Designing a minibinder against an Asp23/Gls24 family protein

The target is an Asp23/Gls24 family envelope stress response protein from Eubacteriales.

Target sequence: MADRKDYLVQSLENGNIWISEEVIASIAALAVRDVDGVYGLSTSATLDLGNIIGKKNLRRGIKVNIDGEKIDISCNLVVKYGEAVMDIAKQVQEAINSEVTSMTGITPNKININVCGVATPKTATK

Starting binder, the first working design: PPRLRFYLDDRGRPFLPMPDGVRLYIDPDIELRDGDRVPAIAEFRNRKGRGLFARVIFFYRAP

The predicted pose of the binder on its target:
């Protein structure tokens, strides 16, 4: 509720903007959406087809923890078939770092990308 | 006393410009006092010009 909320304070000329974990997750989702080779995110660290989140709701697969001024971001990544998995994971990590910094001016402390699976060829369409 | 200076976006909506290109949308007729916490909508934009509208809390500090 009040003085121990996980809000990030951004100092401004006429005051501060308090940003929630949900806002940071939404920004990170934009970054993930832009990375070629991403199939989606999972709500679980173990791949379960019922838990895969597609492009329209990616923020739901992104966990953000704000502890004071430190932002820790994590997600469970599902990569498209035929992609270099660790290259995609690194691109996602870099994209999230860049987007959050660019939009908020604050650099994340940690960005943990857990690759939990690769989409099957039957889910890949042209 | 200084007043909040609102600008108009391309659709005529009033906003407060913030650092890093962030736009803060609040009621332009709002009367703010030092320490007020106001729910608002912020528009964040990346380097490509893609925008994200999100709910934020604006903590006003009088000069």
């Amino acid at each position: 509720m009040a003085d121990r909320k996980d809000y990030l304070v951004q100092s401004l000329e006429n005051g501060n903007i308090w940003i929630s974990e949900e806002v940071i997750a939404s920004i990170a989702a934009l970054a993930v959406r832009d990375v070629d080779g991403v199939y989606g995110l999972s709500t679980s660290a173990t791949l379960d087809l019922g838990n895969i989140i597609g492009k329209k709701n990616l923020r739901r697969g992104i966990k953000v923890n704000i502890d004071g001024e430190k932002i820790d971001i994590s997600c469970n990544l599902v990569v498209k078939y035929g992609e270099a998995v660790m290259d995609i994971a690194k691109q996602v990590q870099e994209a999230i770092n860049s987007e959050v910094t660019s939009m908020t001016g604050i650099t994340p402390n940690k960005i943990n990308i857990n690759v939990c699976g690769v989409a099957t060829p039957k889910t890949a369409t042209k | 006393p200084p007043r909040l200076r609102f600008y108009l976006d391309d659709r005529g909506r009033p906003f407060l410009p913030m650092p890093d290109g962030v736009r803060l949308y609040i009621d332009p007729d709002i009367e703010l006092r030092d320490g007020d916490r106001v729910p608002a909508i912020a528009e964040f934009r990346n380097r490509k010009g893609r925008g994200l509208f999100a709910r934020v809390i604006f903590f006003y500090r009088a000069p």

Every structure and outcome here reflects a computer's prediction of the interface, not a laboratory measurement.

Binder F58, on a strand, rests against target G15. Should the F58H mutant count as a downgrade from the working design? Yes, it is a predicted downgrade. The mutant cannot be placed reliably on the target, though a smaller, more polar ring may make a poorer packing surface. F58 stays.

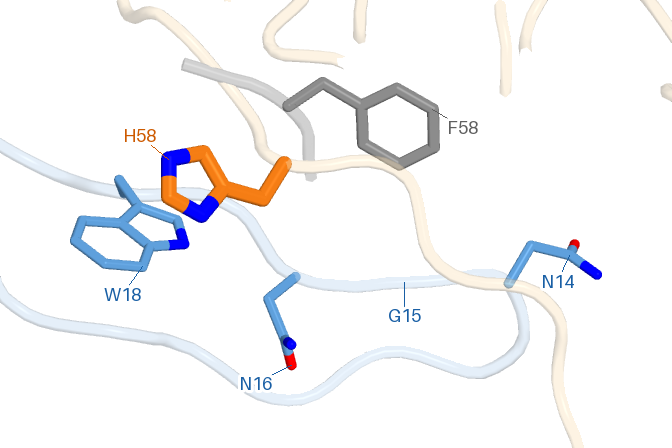
F58H is laid onto the earlier pose, with the old side chain gray, the new one orange and target N14, G15, N16 and W18 blue. The close-ups each come from a single predicted structure, whose polar contacts are dashed; the text goes by what most predictions agree on, which may be fewer bonds.

Binder R55, on the same strand, only grazes target V23. Does R55Y loosen the binder's hold? No, the predicted hold is about the same. Tyrosine also grazes that valine, and binder F59 gains contact with target W18, to no evident benefit. The edit is set aside.

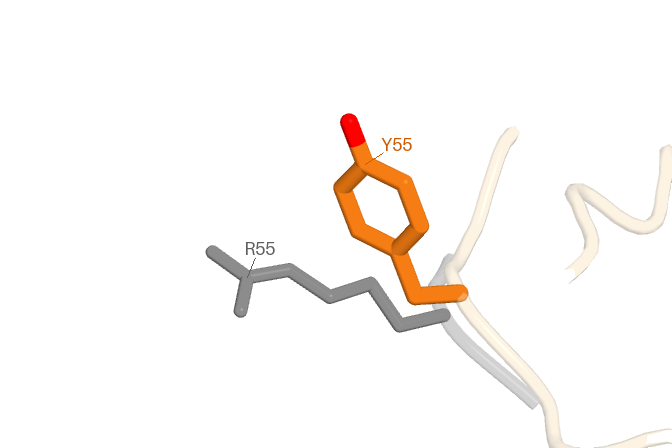
R55Y is shown with no target residue near enough to draw.

Binder R47 sits in a loop and hydrogen-bonds to target S98. Which way does binding move with R47Y? Downward: predicted binding deteriorates. No dependable arrangement emerges, but a rigid ring may be unable to reproduce the bond made by the long, flexible arginine. R47 remains.

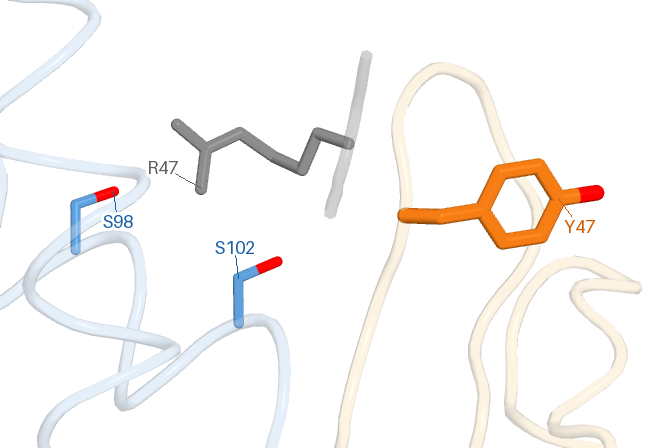
R47Y is laid onto the earlier pose beside target S98 and S102.

Binder I57 pairs its strand backbone with that of target W18. Is I57L a step down? No, it is essentially a lateral move in the prediction. Leucine keeps the hydrogen bond, probably because a bond between backbones depends little on which of these similar side chains is present. The working design keeps I57.

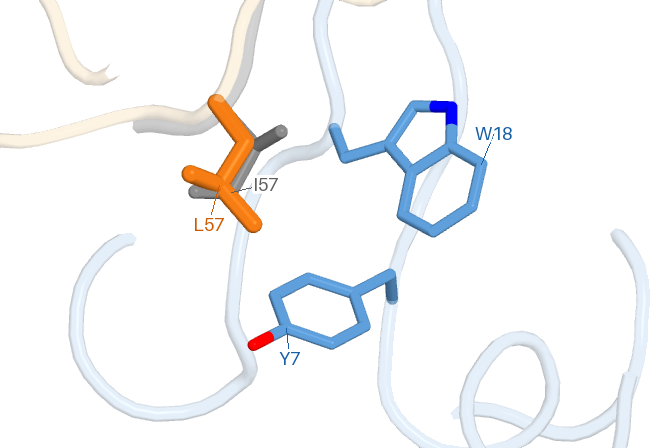
I57L is shown with target Y7 and W18.

Binder K48, in a loop, just reaches target D34. Does K48Y reduce the hold on the target? Yes, the modelled hold is reduced. The mutant's placement is uncertain; losing a positive charge near an acidic residue is one plausible cause. K48 is retained.

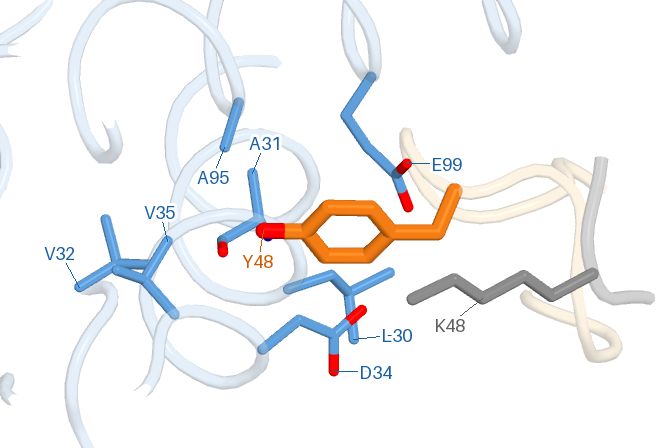
K48Y is laid onto the earlier pose near target L30, D34 and E99.

Binder D20, in another loop, brushes target Q10, S102, T104 and G105. In which direction does D20R shift binding? Upward: predicted binding improves. Arginine hydrogen-bonds to the backbone of target T104 and lies against T104 and G105. It reaches farther than aspartate and can donate hydrogen bonds, which likely suits this target loop. D20R joins the working design.

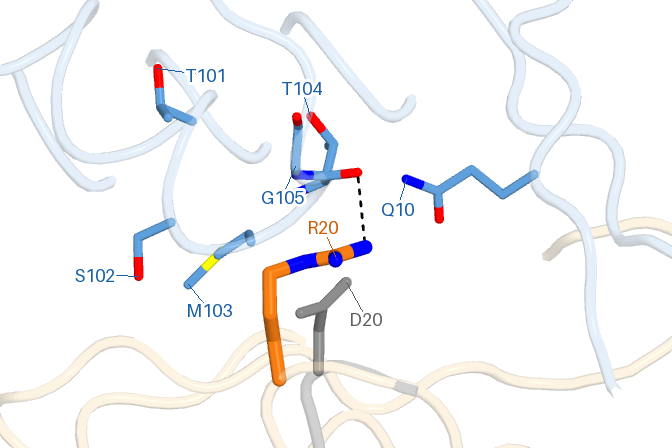
D20R is shown with target Q10, S102, T104 and G105.

Binder F44 extends from a strand onto target I19, V23, I27 and M103. Should F44W be considered a downgrade? Yes, a computed downgrade. There is no trustworthy picture of the complex, but the larger ring system may fit poorly among these nonpolar side chains. F44 stays.

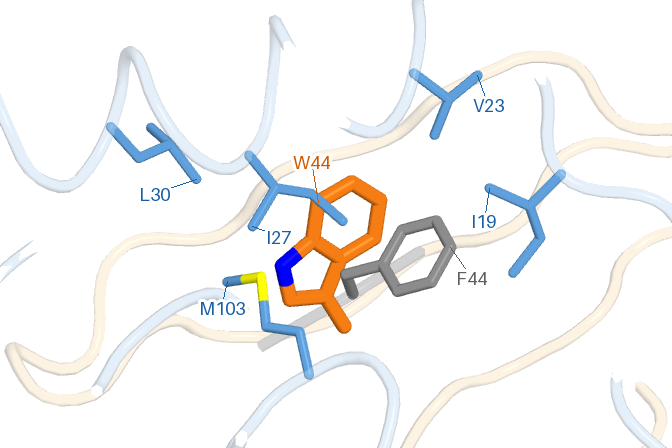
F44W is laid onto the earlier pose among target I19, V23, I27 and M103.

Binder N46, on a strand, touches and hydrogen-bonds to target E99. Does N46H weaken the grip? Yes, the predicted grip is weaker. Histidine keeps both interactions and adds target M103, while binder F58 gains target G15 and binder F59 loses its packing against target N16. These contacts do not clearly explain the decline. The edit is dropped.

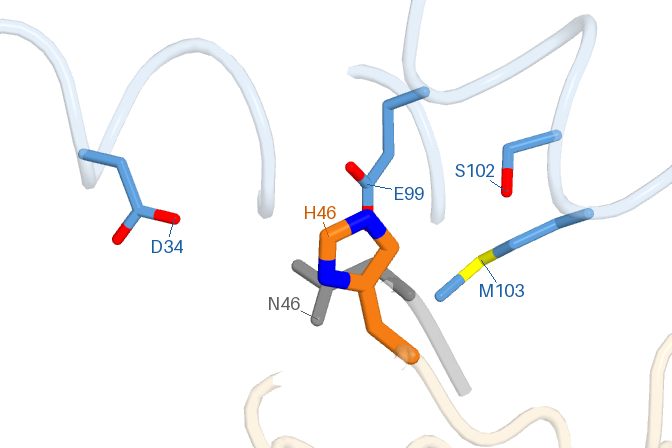
N46H is shown with target D34, E99, S102 and M103.

Binder F44 still covers target I19, V23, I27 and M103. Which way does F44I take binding? Downward, by prediction. The new contacts are uncertain, but isoleucine may be too short to span the patch. With tryptophan also disfavored, phenylalanine's particular size and shape seem to matter, and it stays.

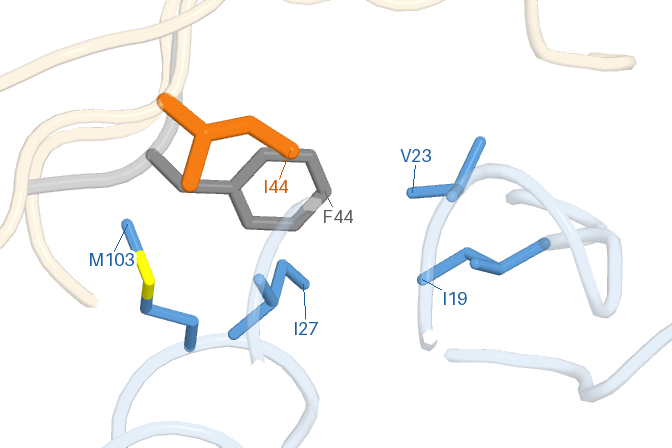
F44I is shown with target I19, V23, I27 and M103.

Binder R50, on a strand, leans on target L30 and forms a salt bridge with D34, close to the target's positive R33. Is R50E a downgrade? Yes, a predicted one. Glutamate loses the packing and the bridge and puts a negative charge beside target D34. Pairing with that aspartate apparently matters more than avoiding the neighboring arginine. R50 remains.

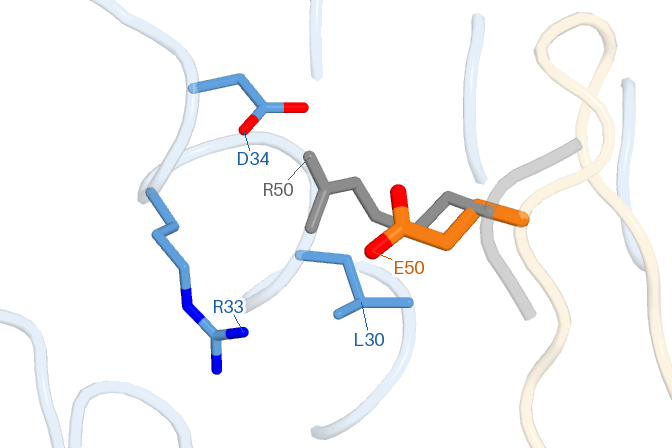
R50E is shown with target L30, R33 and D34.

Binder R55 has only its glancing contact with target V23. Does R55I lessen the hold? Yes, the predicted hold is greatly reduced. No reliable complex results, and the old contact does not explain so large a loss. Since tyrosine is tolerated here, isoleucine's branching near the backbone is a likelier cause than the missing charge. R55 stays.

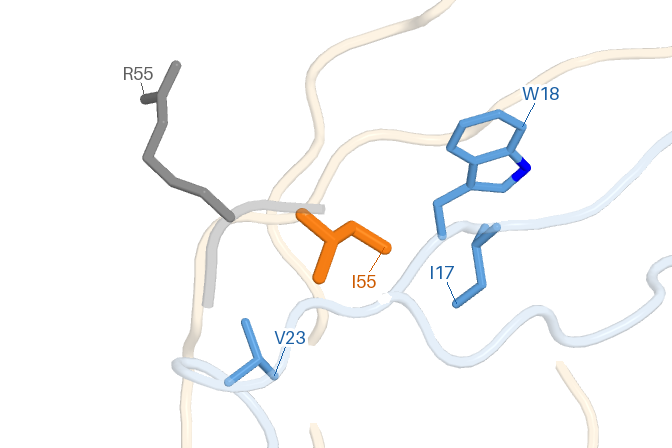
R55I is laid onto the earlier pose near target I17, W18 and V23.

Binder V56, on the pairing strand, lightly touches target W18 and I19. Where does binding go with V56Y? Sharply downward, in the prediction. The mutant has no convincing placement, perhaps because a ring cannot fit where the two strands run close together. V56 is kept.

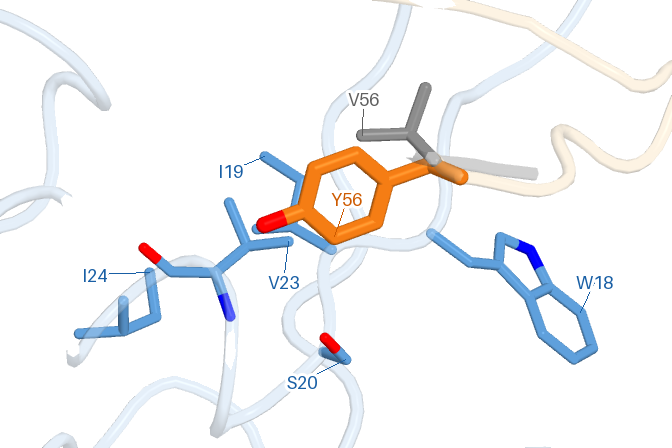
V56Y is laid onto the earlier pose near target W18, I19, S20 and V23.

Binder A54, on that strand, sits against V23 in a target helix. Would A54I be a step down? Yes, it is modelled as one. Its contacts cannot be read with confidence, but the added bulk may hold the strand away from the helix. A54 remains.

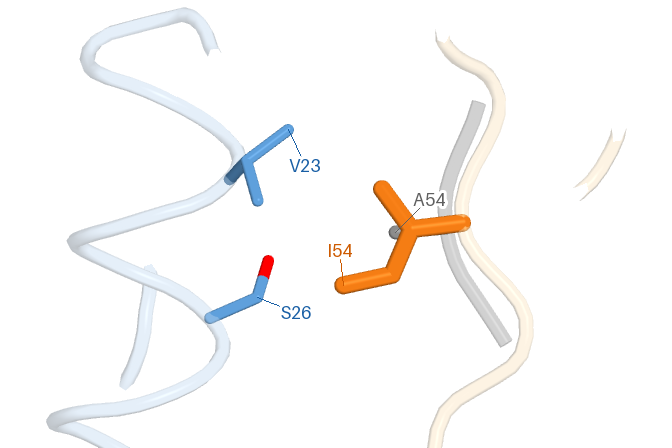
A54I is shown with target V23 and S26.

Binder F59 rests against target N16, and their backbones share a hydrogen bond. Does F59E loosen the hold? No, the predicted hold becomes firmer. Glutamate keeps the backbone bond, adds hydrogen bonds to target N16 and W18, and lies against both. Its carboxylate can accept bonds from amide and indole groups, which probably outweighs the contacts lost between binder L52 and target L30 and between binder F58 and target I17. F59E joins D20R in the working design.

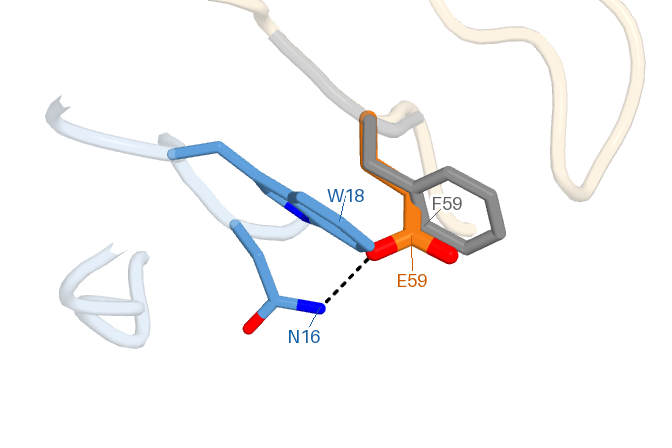
F59E is shown with target N16 and W18.

Binder F58 now lies against target N14. In which direction does F58I move binding? Steeply downward, as computed. Isoleucine merely skims target N16, and target N14 gains binder Y60 but loses binder L4. Taken with the histidine mutant, this suggests that the position needs a large, nonpolar ring. F58 stays.

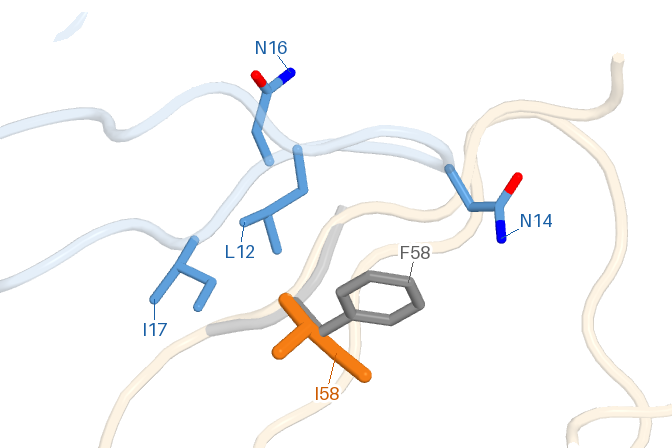
F58I is shown with target L12, N14, N16 and I17.

Binder V56 still only brushes target W18 and I19. Should V56W count as a downgrade? Yes, a large predicted downgrade. As with tyrosine, the binder finds no dependable position, which supports the idea that these light contacts leave little spare room. The edit is discarded.

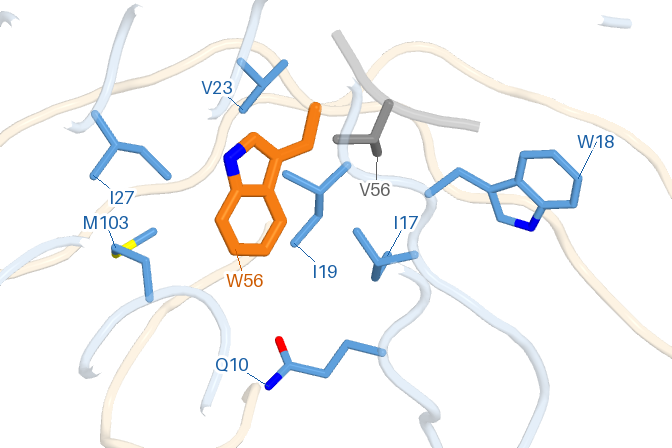
V56W is shown with target I17, W18, I19, V23 and M103.

Binder V22, on a strand, makes faint contact with target M103. Does V22N reduce the hold? No, the modelled hold becomes firmer. Asparagine hydrogen-bonds to that methionine's backbone, something a valine side chain cannot do, and this likely accounts for the gain. Binder L52 also regains target L30, while binder L24 loses target I17. V22N is carried forward.

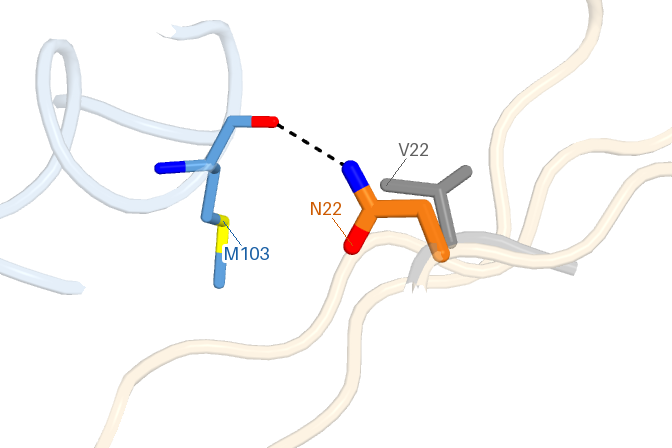
V22N is shown with target M103.

The best design overall combines D20R, V22N and F59E, and is predicted to bind far better than the start, with a confidently modelled interface.

Its sequence is: PPRLRFYLDDRGRPFLPMPRGNRLYIDPDIELRDGDRVPAIAEFRNRKGRGLFARVIFEYRAP

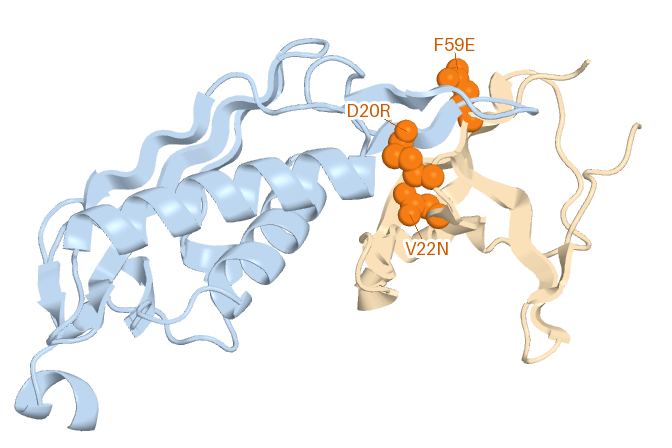
The whole final complex is shown with the target pale blue, the binder pale orange and the side chains that differ from the start as orange spheres.

For this target, the predictions favor a binder strand that pairs with the target backbone, joining binder positions 57, 59 and 61 to target W18, N16 and N14. Isoleucine and leucine serve about equally at 57, phenylalanine is preferred at 58, and glutamate at 59 adds side-chain hydrogen bonds to the pairing.

Beside that strand, they favor a closely fitted nonpolar core. Binder F44 covers target I19, V23 and M103, while the binder's small A54 and V56 meet target V23 and I17. Binder M18 and P19 against target L12, and binder L52 along the target helix, extend this surface, although no mutant tests them.

Around the edge, they favor hydrogen-bonding side chains that reach the target backbone, as binder R20 and N22 do at target T104 and M103. They also favor positive residues at binder 48 and 50, both of which form salt bridges with target D34 in the final model, along with asparagine at 46 for target E99 and arginine at 47.

The changes to avoid in the binder, by these predictions, are extra bulk at 54 or 56, a larger or smaller substitute for F44, histidine or isoleucine at 58, histidine at 46, tyrosine at 47 or 48, isoleucine at 55, and a negative charge facing target D34.